# A Nanobody Meets an Acidic Helical Face

Suppose you have to hold a protein surface that can't make up its mind. One part is helical and rich in acidic side chains, with greasy and aromatic patches set among them. Beside it lie loops that offer backbone and a little more hydrophobic surface. A binder has to answer charge with charge, cover the greasy parts, and still fit closely. How do we do all three at once?

Our target is a GNAT-family acetyltransferase from Actinobaculum suis, a member of a family that moves acetyl groups from acetyl-CoA onto other molecules. Our binder is a nanobody, whose three CDR loops do most of the touching. Everything here, structures and outcomes alike, comes from computation, and nothing has been measured at the bench.

Target sequence: MPNNSNGITVVPYHPRYKKDFQELNKAWITEMFTMEPQDYVDLENFENLLDQGGQIFFALDAAPAPASANEAAPAPANGVSTVHAATTGTGTAEIPGTVLACCMIAPMADGDWEIMKFAARGMASGRGAGSACLQACLDYARDCRVDRVINVSNRKCAAAIHIYRKFGFEEIPVDKEKFPFERGDIAFELQL

Starting nanobody: QVQLQESGGGLVQPGGSLRLSCAASGRTDGTVGASWFRQAPGKEREFVATANVKVGSSFYADSVQGRFTVSRDNAKNTVYLQMNSLKPEDTAVYYCAIARLTYSLRIKIYWGQGTQVTVSS

Predicted structure:
């Protein structure tokens, strides 16, 4: 796992990130669209796709997460460190960073794999966090000997579309039977 | 294929309680989740609650959090929605849905026919 060129660390799924995955995706969906029944089902039941060989990657801010974000504890005196400097095991503890982005990839029965639930915090989009997650998904697919990756998106998602095109994805017709989301109006493929 | 039958709807006074049941039959292998949605007259169908069969977690719409509880009886292939502290705004047709991981390796939703809940003085 490369540590970072922009202060970003990419990690695979762990149950500790389930809430982050759900919240990051709910945020862009509700800002730009309305949650579809499939969204609720996917966000609550995605572990079943992981069991089938899928994966989710998360981009973490390598800087320590602010201690006060999750705490009601009294403010410490001035000059006192507020960072979680807890020790793990026998040495210096790694403090979990803020989750900046996530991206899921999962197999389909026809041998294609699908990029889905690609989300990033707005301020993190200029730091390459989303691109780092997408790259990790594609590296994972290559390790799994995948030939083709598909994504279905919406034309309103300009930032994501820009990233797909930068990575060499090419536009293809949307297959509405294979990809049932009503908001899906543009599709992409990448040959690996 | 999958058949879902809701029951337990009816008329109840504000502040009252109802328990909805959803019995699943037919092809239920691969079920990974169970959900409740509702649709009031003139409104879009909206999410109420979902339960993950595998890990046992649940998720609720903000409007029902703390008042509604989704649960499941695996032996009977039945999903329940316990609705407490009911409000007139909860009046709707309630739909059961199950999510199955199918041979396509995607989660597909199957819908019941709905049961009416009316909260009224």
């Amino acid at each position: 796992m490369p540590n970072n060129s922009n202060g970003i660390t990419v990690v695979p799924y762990h149950p500790r990130y389930k809430k982050d995955f759900q919240e990051l995706n709910k945020a862009w969906i509700t800002e730009m669209f309305t949650m579809e029944p499939q969204d609720y089902v996917d966000l609550e039941n995605f572990e079943n796709l992981l069991d089938q060989g899928g994966q989710i990657f998360f981009a973490l801010d390598a800087a320590p997460a602010p201690a006060s974000a999750n705490e009601a504890a009294p403010a410490p005196a001035n000059g006192v460190s507020t960072v979680h400097a807890a020790t793990t095991g026998t040495g210096t503890a790694e403090i979990p960073g803020t989750v900046l982005a996530c991206c899921m990839i999962a197999p389909m029965a026809d041998g294609d794999w699908e990029i889905m639930k690609f989300a990033a915090r707005g301020m993190a989009s200029g730091r390459g966090a989303g691109s780092a997650c997408l790259q990790a998904c594609l590296d994972y697919a290559r390790d799994c000997r995948v030939d083709r990756v598909i994504n279905v998106s919406n034309r309103k998602c300009a930032a994501a579309i820009h990233i797909y095109r930068k990575f060499g994805f090419e536009e293809i017709p949307v297959d509405k039977e294979k990809f049932p989301f009503e908001r899906g109006d543009i599709a992409f493929e990448l040959q690996l | 294929q999958v058949q879902l039958q809701e029951s337990g709807g009816g008329l109840v006074q504000p502040g009252g309680s109802l328990r909805l049941s959803c019995a699943a039959s037919g092809r239920t292998d691969g079920t990974v989740g169970a959900s409740w949605f509702r649709q009031a007259p003139g409104k879009e169908r909206e999410f109420v609650a979902t339960a993950n069969v595998k890990v046992g977690s649940s998720f609720y719409a903000d409007s029902v959090q703390g008042r509604f509880t989704v649960s499941r009886d695996n032996a009977k292939n039945t999903v329940y929605l316990q609705m407490n502290s009911l409000k007139p705004e909860d009046t709707a047709v309630y739909y059961c849905a199950i999510a199955r991981l199918t041979y396509s390796l995607r989660i597909k939703i199957y819908w019941g026919q709905g049961t009416q809940v009316t909260v009224s003085s």

Residue numbers simply count along each chain, so the nanobody numbers follow no antibody scheme.

In the starting model, the binder's CDR1 places Val32 against the target's Asn45 and Asn48. In CDR2, Asn52 hydrogen-bonds to the backbone of the target's Glu44, and Lys54 forms a salt bridge with its Asp51. CDR3 reaches furthest: Arg106 pairs with the target's Glu114, while Ile107 and Ile109 cover its Val41. The binder's framework residues Phe37, Phe47 and Trp111 sit around the target's Pro37 and Tyr40. This is the first current lead.

## Y103W and R106M

Our first design makes two changes in CDR3, Y103W and R106M, and it ranks far lower than the current lead. Before the changes, Tyr103 only grazes the target's Ala109. Arg106 does much more, with a salt bridge to the target's Glu114, a hydrogen bond to the backbone of its Pro107, and contact with its Met108. Afterwards the model can't settle on a pose it trusts, so there are no new contacts to read. Methionine has no charge to offer Glu114, which may be part of the trouble, but the two changes came together and can't be separated. The lead stays as it was.

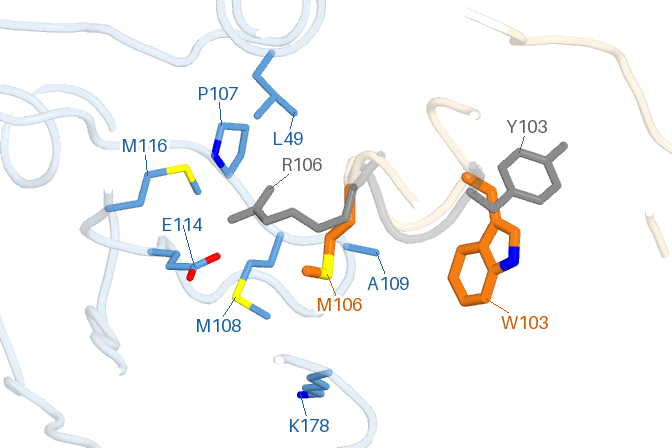
Close-up of Y103W and R106M, with the old side chains gray, the new ones orange and the target's residues blue, among them Pro107, Met108 and Glu114. Only one of the repeated predictions is pictured each time, with dashes for its possible hydrogen bonds; a bond that most other predictions lack is treated as absent in the text.

## V55R and S58A

Now two changes in CDR2, V55R and S58A. This design ranks higher and becomes the current lead. Val55 had only marginal contact with the target's Lys18 and Glu47. Arg55 rests against Glu47 and forms a salt bridge with the target's Asp51, and a positive charge plausibly suits this acidic stretch. Ser58 had no steady contact, whereas Ala58 makes a hydrogen bond from its own backbone to the target's Glu44. In exchange, the binder's Ala99 and Ile107 lose their contact with the target's Val41. Which change deserves the credit? We can't say, because neither was tried alone.

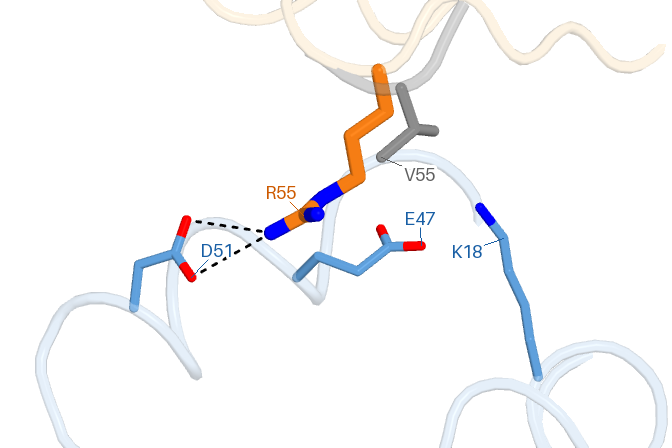
Close-up of V55R, with the target's Lys18, Glu47 and Asp51.

## V32I

In CDR1, a single change: V32I. It ranks higher, and isoleucine is carried forward. The contacts look the same before and after, with the side chain against the target's Asn45 and Asn48 in both models. Isoleucine is one carbon larger than valine and just as greasy, so slightly fuller coverage is a reasonable guess, though the contact list alone doesn't show it.

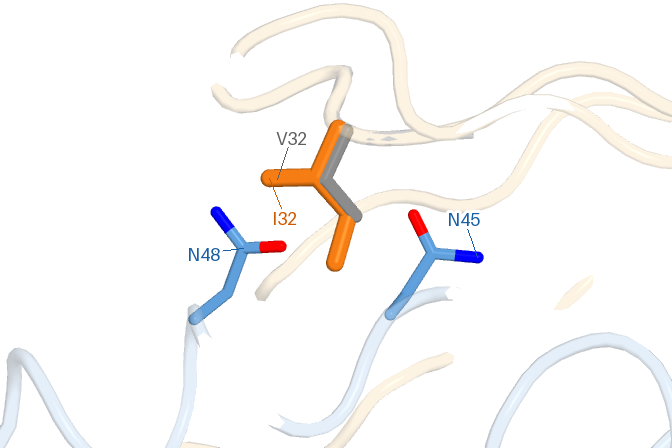
Close-up of V32I, with the target's Asn45 and Asn48.

## N52G and R55D

Back in CDR2, this design combines N52G and R55D, and it ranks far lower. In the current lead, the binder's Asn52 side chain hydrogen-bonds to the target's Glu44 backbone and to Asn48, and it also rests against Asn45. Arg55 now pairs with the target's Glu47, despite having Lys18 close by. Gly52 keeps only a faint touch on Asn45, and Asp55 holds nothing steadily. One change removes a polar side chain and the other reverses a charge beside acidic residues. Either could hurt, and this design doesn't tell us which matters more. We keep the lead.

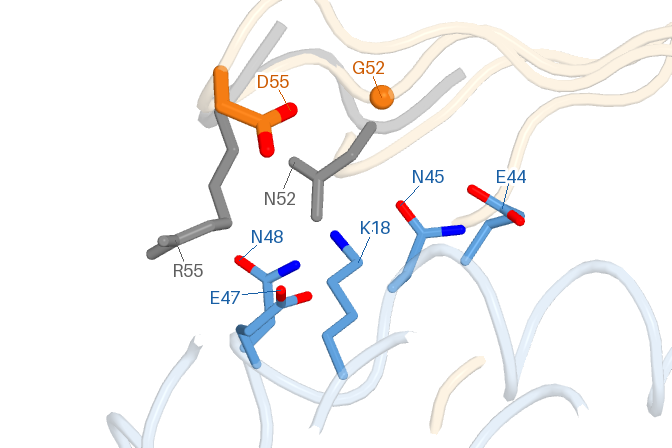
Close-up of N52G and R55D, with the target's Lys18, Glu44, Asn45, Glu47 and Asn48.

## I109P

Near the end of CDR3 comes I109P, and the design is far inferior by the score. Ile109 covers the target's Pro37, Gln38 and Val41. Pro109 keeps the last two but loses Pro37, and the whole pose shifts. Around it, the binder's Phe37 also lets go of Pro37, and Phe47 moves from the target's Tyr40 to its Glu44. Proline is both smaller and more rigid than isoleucine, which may be why the neighbors can't stay in place. The lead is unchanged.

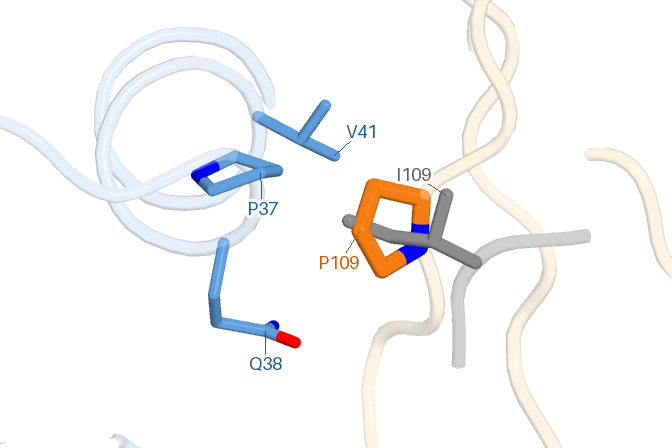
Close-up of I109P, with the target's Pro37, Gln38 and Val41.

## I32P

What if proline goes into CDR1 instead? The change is I32P, and again the design ranks far lower. Pro32 still rests against the target's Asn48 but no longer reaches Asn45. Further away, the binder's Leu101 loses the target's Gln52, although Ala99 and Ile107 regain its Val41. Proline has less greasy surface than isoleucine and restricts the backbone, so a poorer fit is a fair inference. Isoleucine remains at this position.

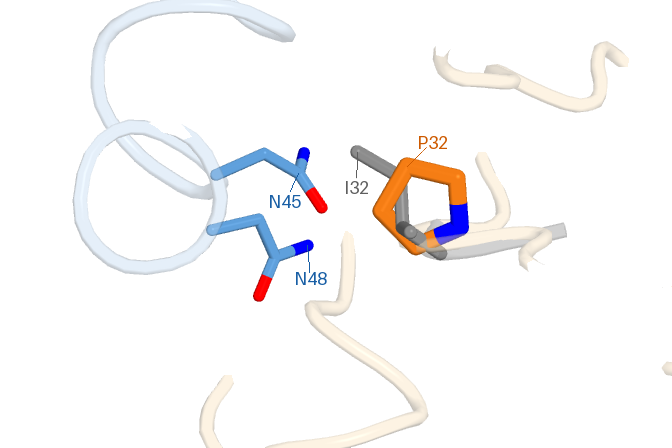
Close-up of I32P, with the target's Asn45 and Asn48.

## L105W

Next, a much larger side chain in CDR3: L105W. This one ranks about level with the current lead, so nothing is carried forward. Leu105 sits against the target's Gln52, Pro107 and Met108. Trp105 gives up all three and rests on Lys178 instead, while the binder's Leu101 picks up the target's Leu49. The gains may roughly offset the losses, which would make this position fairly forgiving of size.

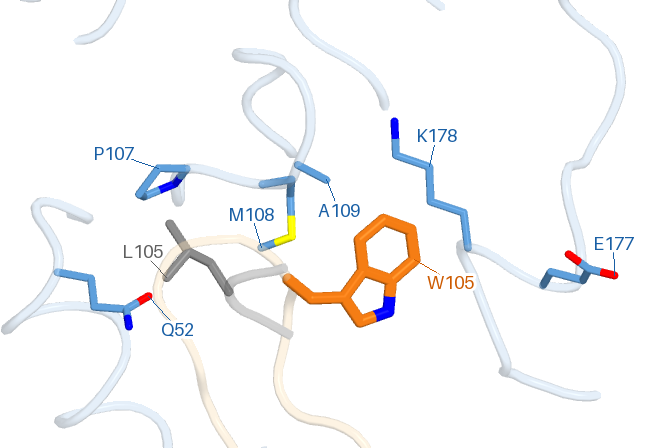
Close-up of L105W, with target residues including Gln52, Pro107, Met108 and Lys178.

## A99V and L105I

Two CDR3 changes follow, A99V and L105I, and together they rank far lower. Val99 makes firmer contact with the target's Val41 than Ala99 did. Ile105, however, leaves the target's Gln52, Pro107 and Met108 and only brushes Glu177 and Lys178. Can we blame residue 105? Not safely, since tryptophan there lost the same three contacts and still ranked level. The contacts don't settle which change does the harm, and the lead holds.

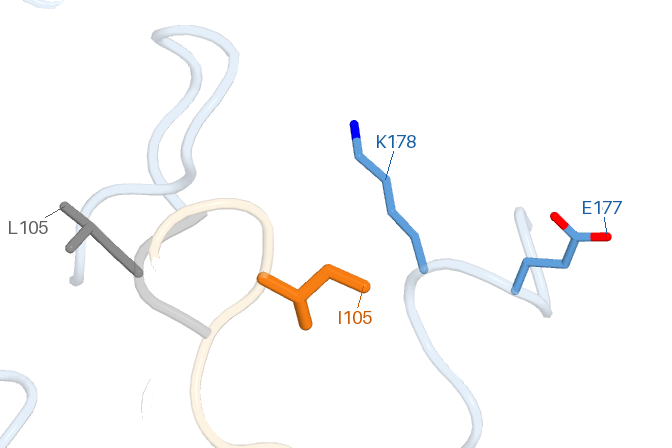
Close-up of L105I, with the old binder laid onto the new pose and the target's Glu177 and Lys178 drawn.

## S35R

Here is a change at the inner end of CDR1, S35R. The design ranks far lower. Ser35 has just a light touch on the target's Val41, so little contact is given up directly. With Arg35, though, no trustworthy pose emerges. Arginine is long and charged where a small side chain used to sit beside a greasy residue, and that mismatch is the likeliest reading. Serine stays.

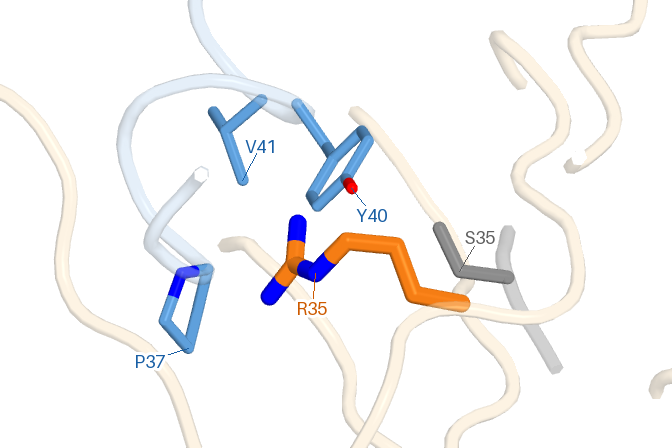
Close-up of S35R, with the target's Pro37, Tyr40 and Val41.

## N52R

We return to Asn52, this time alone, with N52R. On paper, a positive charge near acidic residues sounds attractive. The design ranks far lower all the same, and the predicted pose loses its confidence. Asn52 had been holding the target's Glu44 backbone and Asn48 with its compact polar side chain. Arginine is much bulkier, so size probably outweighs any benefit of charge here. The lead keeps asparagine.

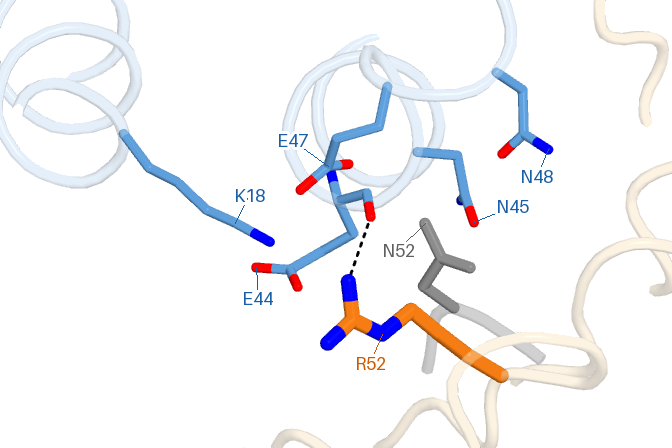
Close-up of N52R, with the target's Lys18, Glu44, Asn45, Glu47 and Asn48.

## S104G

Now a very small change at the tip of CDR3, S104G. It ranks higher, and glycine joins the current lead. Ser104 shared one backbone-to-backbone hydrogen bond with the target's Ala109. Gly104 makes such bonds with Pro107 and Asp110 instead. Next door, the binder's Tyr103 gains the target's Gln52 and Pro107, while Leu105 loses those same two residues. Having no side chain, glycine may let this stretch sit closer to the target's loop.

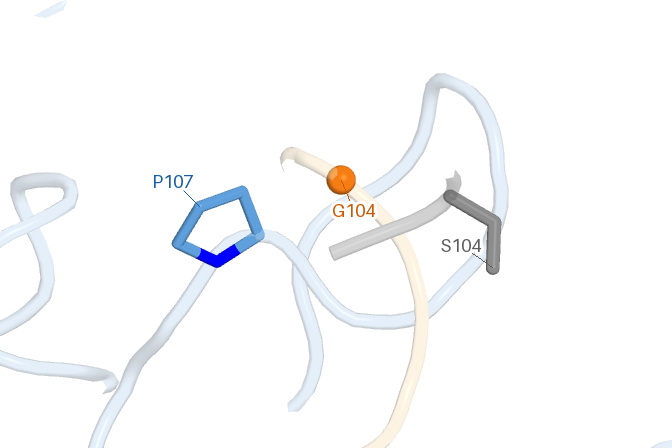
Close-up of S104G, with the old binder laid onto the new pose and the target's Pro107 drawn.

## R106F

What does Arg106 do for us on its own? The change is R106F, and the design ranks far lower. In the current lead, Arg106 pairs with the target's Glu114, shares a backbone-to-backbone hydrogen bond with Met108, and rests against Phe179 and Pro180. Phe106 loses all of this and just skims Leu49. Tyr103 also drops its contacts with the target's Gln52 and Pro107. An aromatic ring can't replace the positive charge facing Glu114, which is the simplest explanation. Arginine stays.

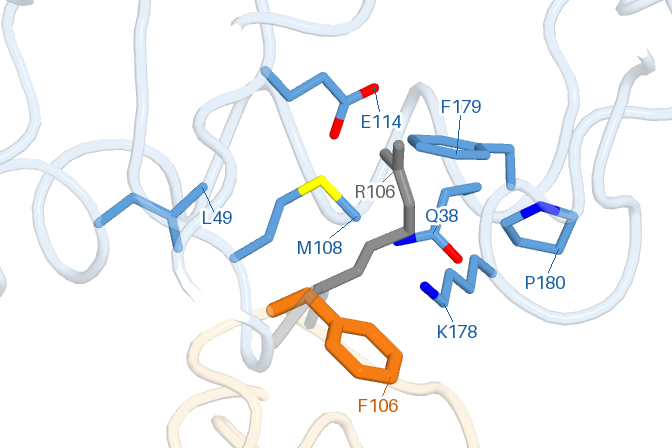
Close-up of R106F, with target residues including Leu49, Met108, Glu114, Phe179 and Pro180.

## A51S

In CDR2 we have A51S, one small residue for another. It ranks about even with the current lead and isn't carried forward. Ala51 lightly touches the target's Glu44 and Asn45, while Ser51 makes a hydrogen bond from its backbone to Asn45. That looks like a gain, yet the ranking barely responds, and the contacts don't say why.

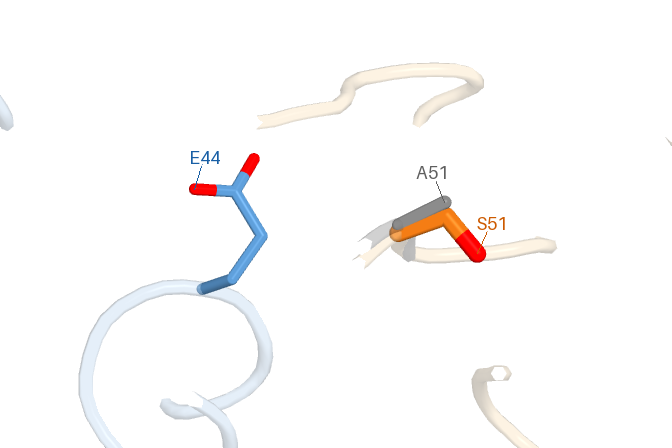
Close-up of A51S, with the target's Glu44.

## F59D and I109V

This design pairs F59D in CDR2 with I109V in CDR3, and it is far inferior by the score. Phe59 lies against the target's Lys26 and Tyr40. Asp59 finds a salt bridge with Lys18, but it also sits near Glu47, which carries the same charge. Val109 keeps the target's Val41 and loses Pro37 and Gln38, as might be expected from a shorter side chain. Both changes give up greasy surface, and the blame can't be divided. The lead stands.

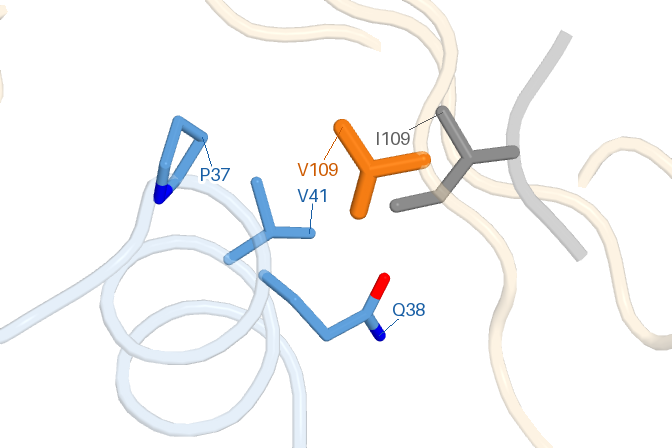
Close-up of I109V, with the target's Pro37, Gln38 and Val41.

## G33L

Beside Ile32 in CDR1 sits Gly33, and here the change is G33L. The design ranks far lower. Gly33 has hardly any contact with the target's Asn45, so the old interface seems to offer room to grow. With Leu33, however, the model finds no pose it can stand behind. Leucine's added bulk probably doesn't fit in so tight a spot. Glycine is kept.

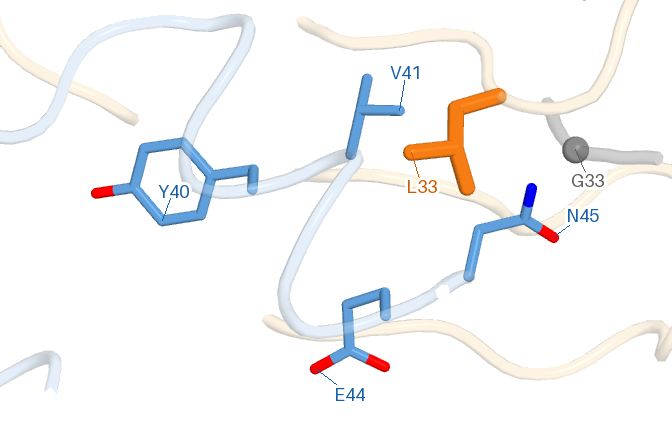
Close-up of G33L, with the target's Tyr40, Val41, Glu44 and Asn45.

## I107H

In CDR3 we turn to I107H, which ranks far lower. His107 keeps the backbone hydrogen bond to the target's Gln38, gains a hydrogen bond to Asp42, and touches Val41. What it loses is contact with Asn45 and Leu49. Nearby, the binder's Ile32 also loses Asn45, and Leu101 loses Asn48. Histidine is more polar than isoleucine, so the likely cost is greasy coverage that one new hydrogen bond doesn't repay.

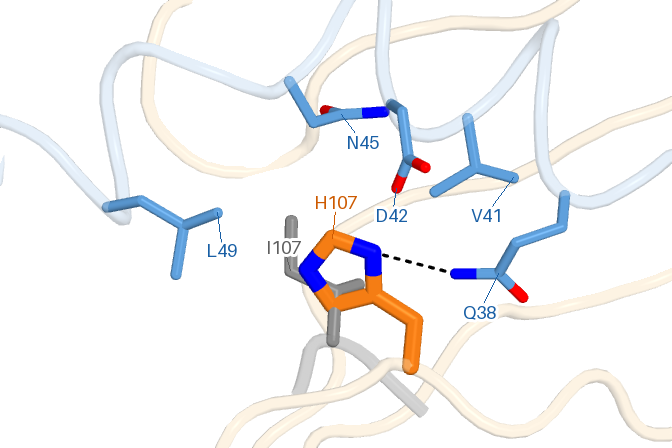
Close-up of I107H, with the target's Gln38, Val41, Asp42, Asn45 and Leu49.

## The overall best

The current lead after S104G is the overall best. It carries V32I, V55R, S58A and S104G, and it ranks far higher than the starting nanobody, with a confidently predicted pose.

Final nanobody: QVQLQESGGGLVQPGGSLRLSCAASGRTDGTIGASWFRQAPGKEREFVATANVKRGSAFYADSVQGRFTVSRDNAKNTVYLQMNSLKPEDTAVYYCAIARLTYGLRIKIYWGQGTQVTVSS

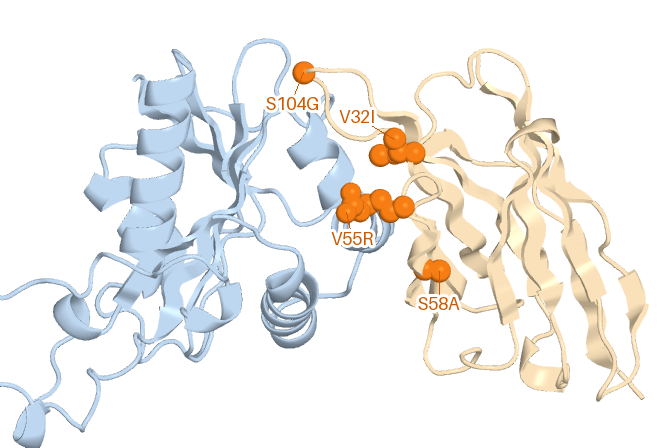
The whole final complex, with the target in pale blue, the binder in pale orange, and the side chains that differ from the start as orange spheres.

## What this target wants from a binder

The predictions favor a binder that matches each part of this surface separately. Against the target's Asn45 and Asn48, position 32 wants a greasy, branched side chain: isoleucine ranks above valine, and proline far below. Its neighbors at 33 and 35 should stay small, since leucine and arginine there cost the model its confident pose.

In CDR2, Asn52 looks well sized for the target's Glu44 and Asn48. Arginine alone ranks far lower, and glycine does too, though only alongside R55D. Arginine at 55 fits the acidic residues Glu47 and Asp51, but its evidence always comes from paired changes. Phe59 seems worth keeping, with the same caution.

In CDR3, position 106 needs arginine's positive charge for the target's Glu114. Ile107 and Ile109 should stay greasy and full-sized: histidine at 107 and proline at 109 both rank far lower, and valine at 109 does so in company with F59D. Glycine suits position 104, close to the target's loop. Positions 51 and 105 look more tolerant, as serine and tryptophan rank level there.

So what should we avoid? The predictions warn against bulk in tight spots, proline at 32 or 109, and the loss of Arg106's charge. They also teach a quieter lesson: a new hydrogen bond or salt bridge doesn't guarantee a better design if the surrounding fit is lost.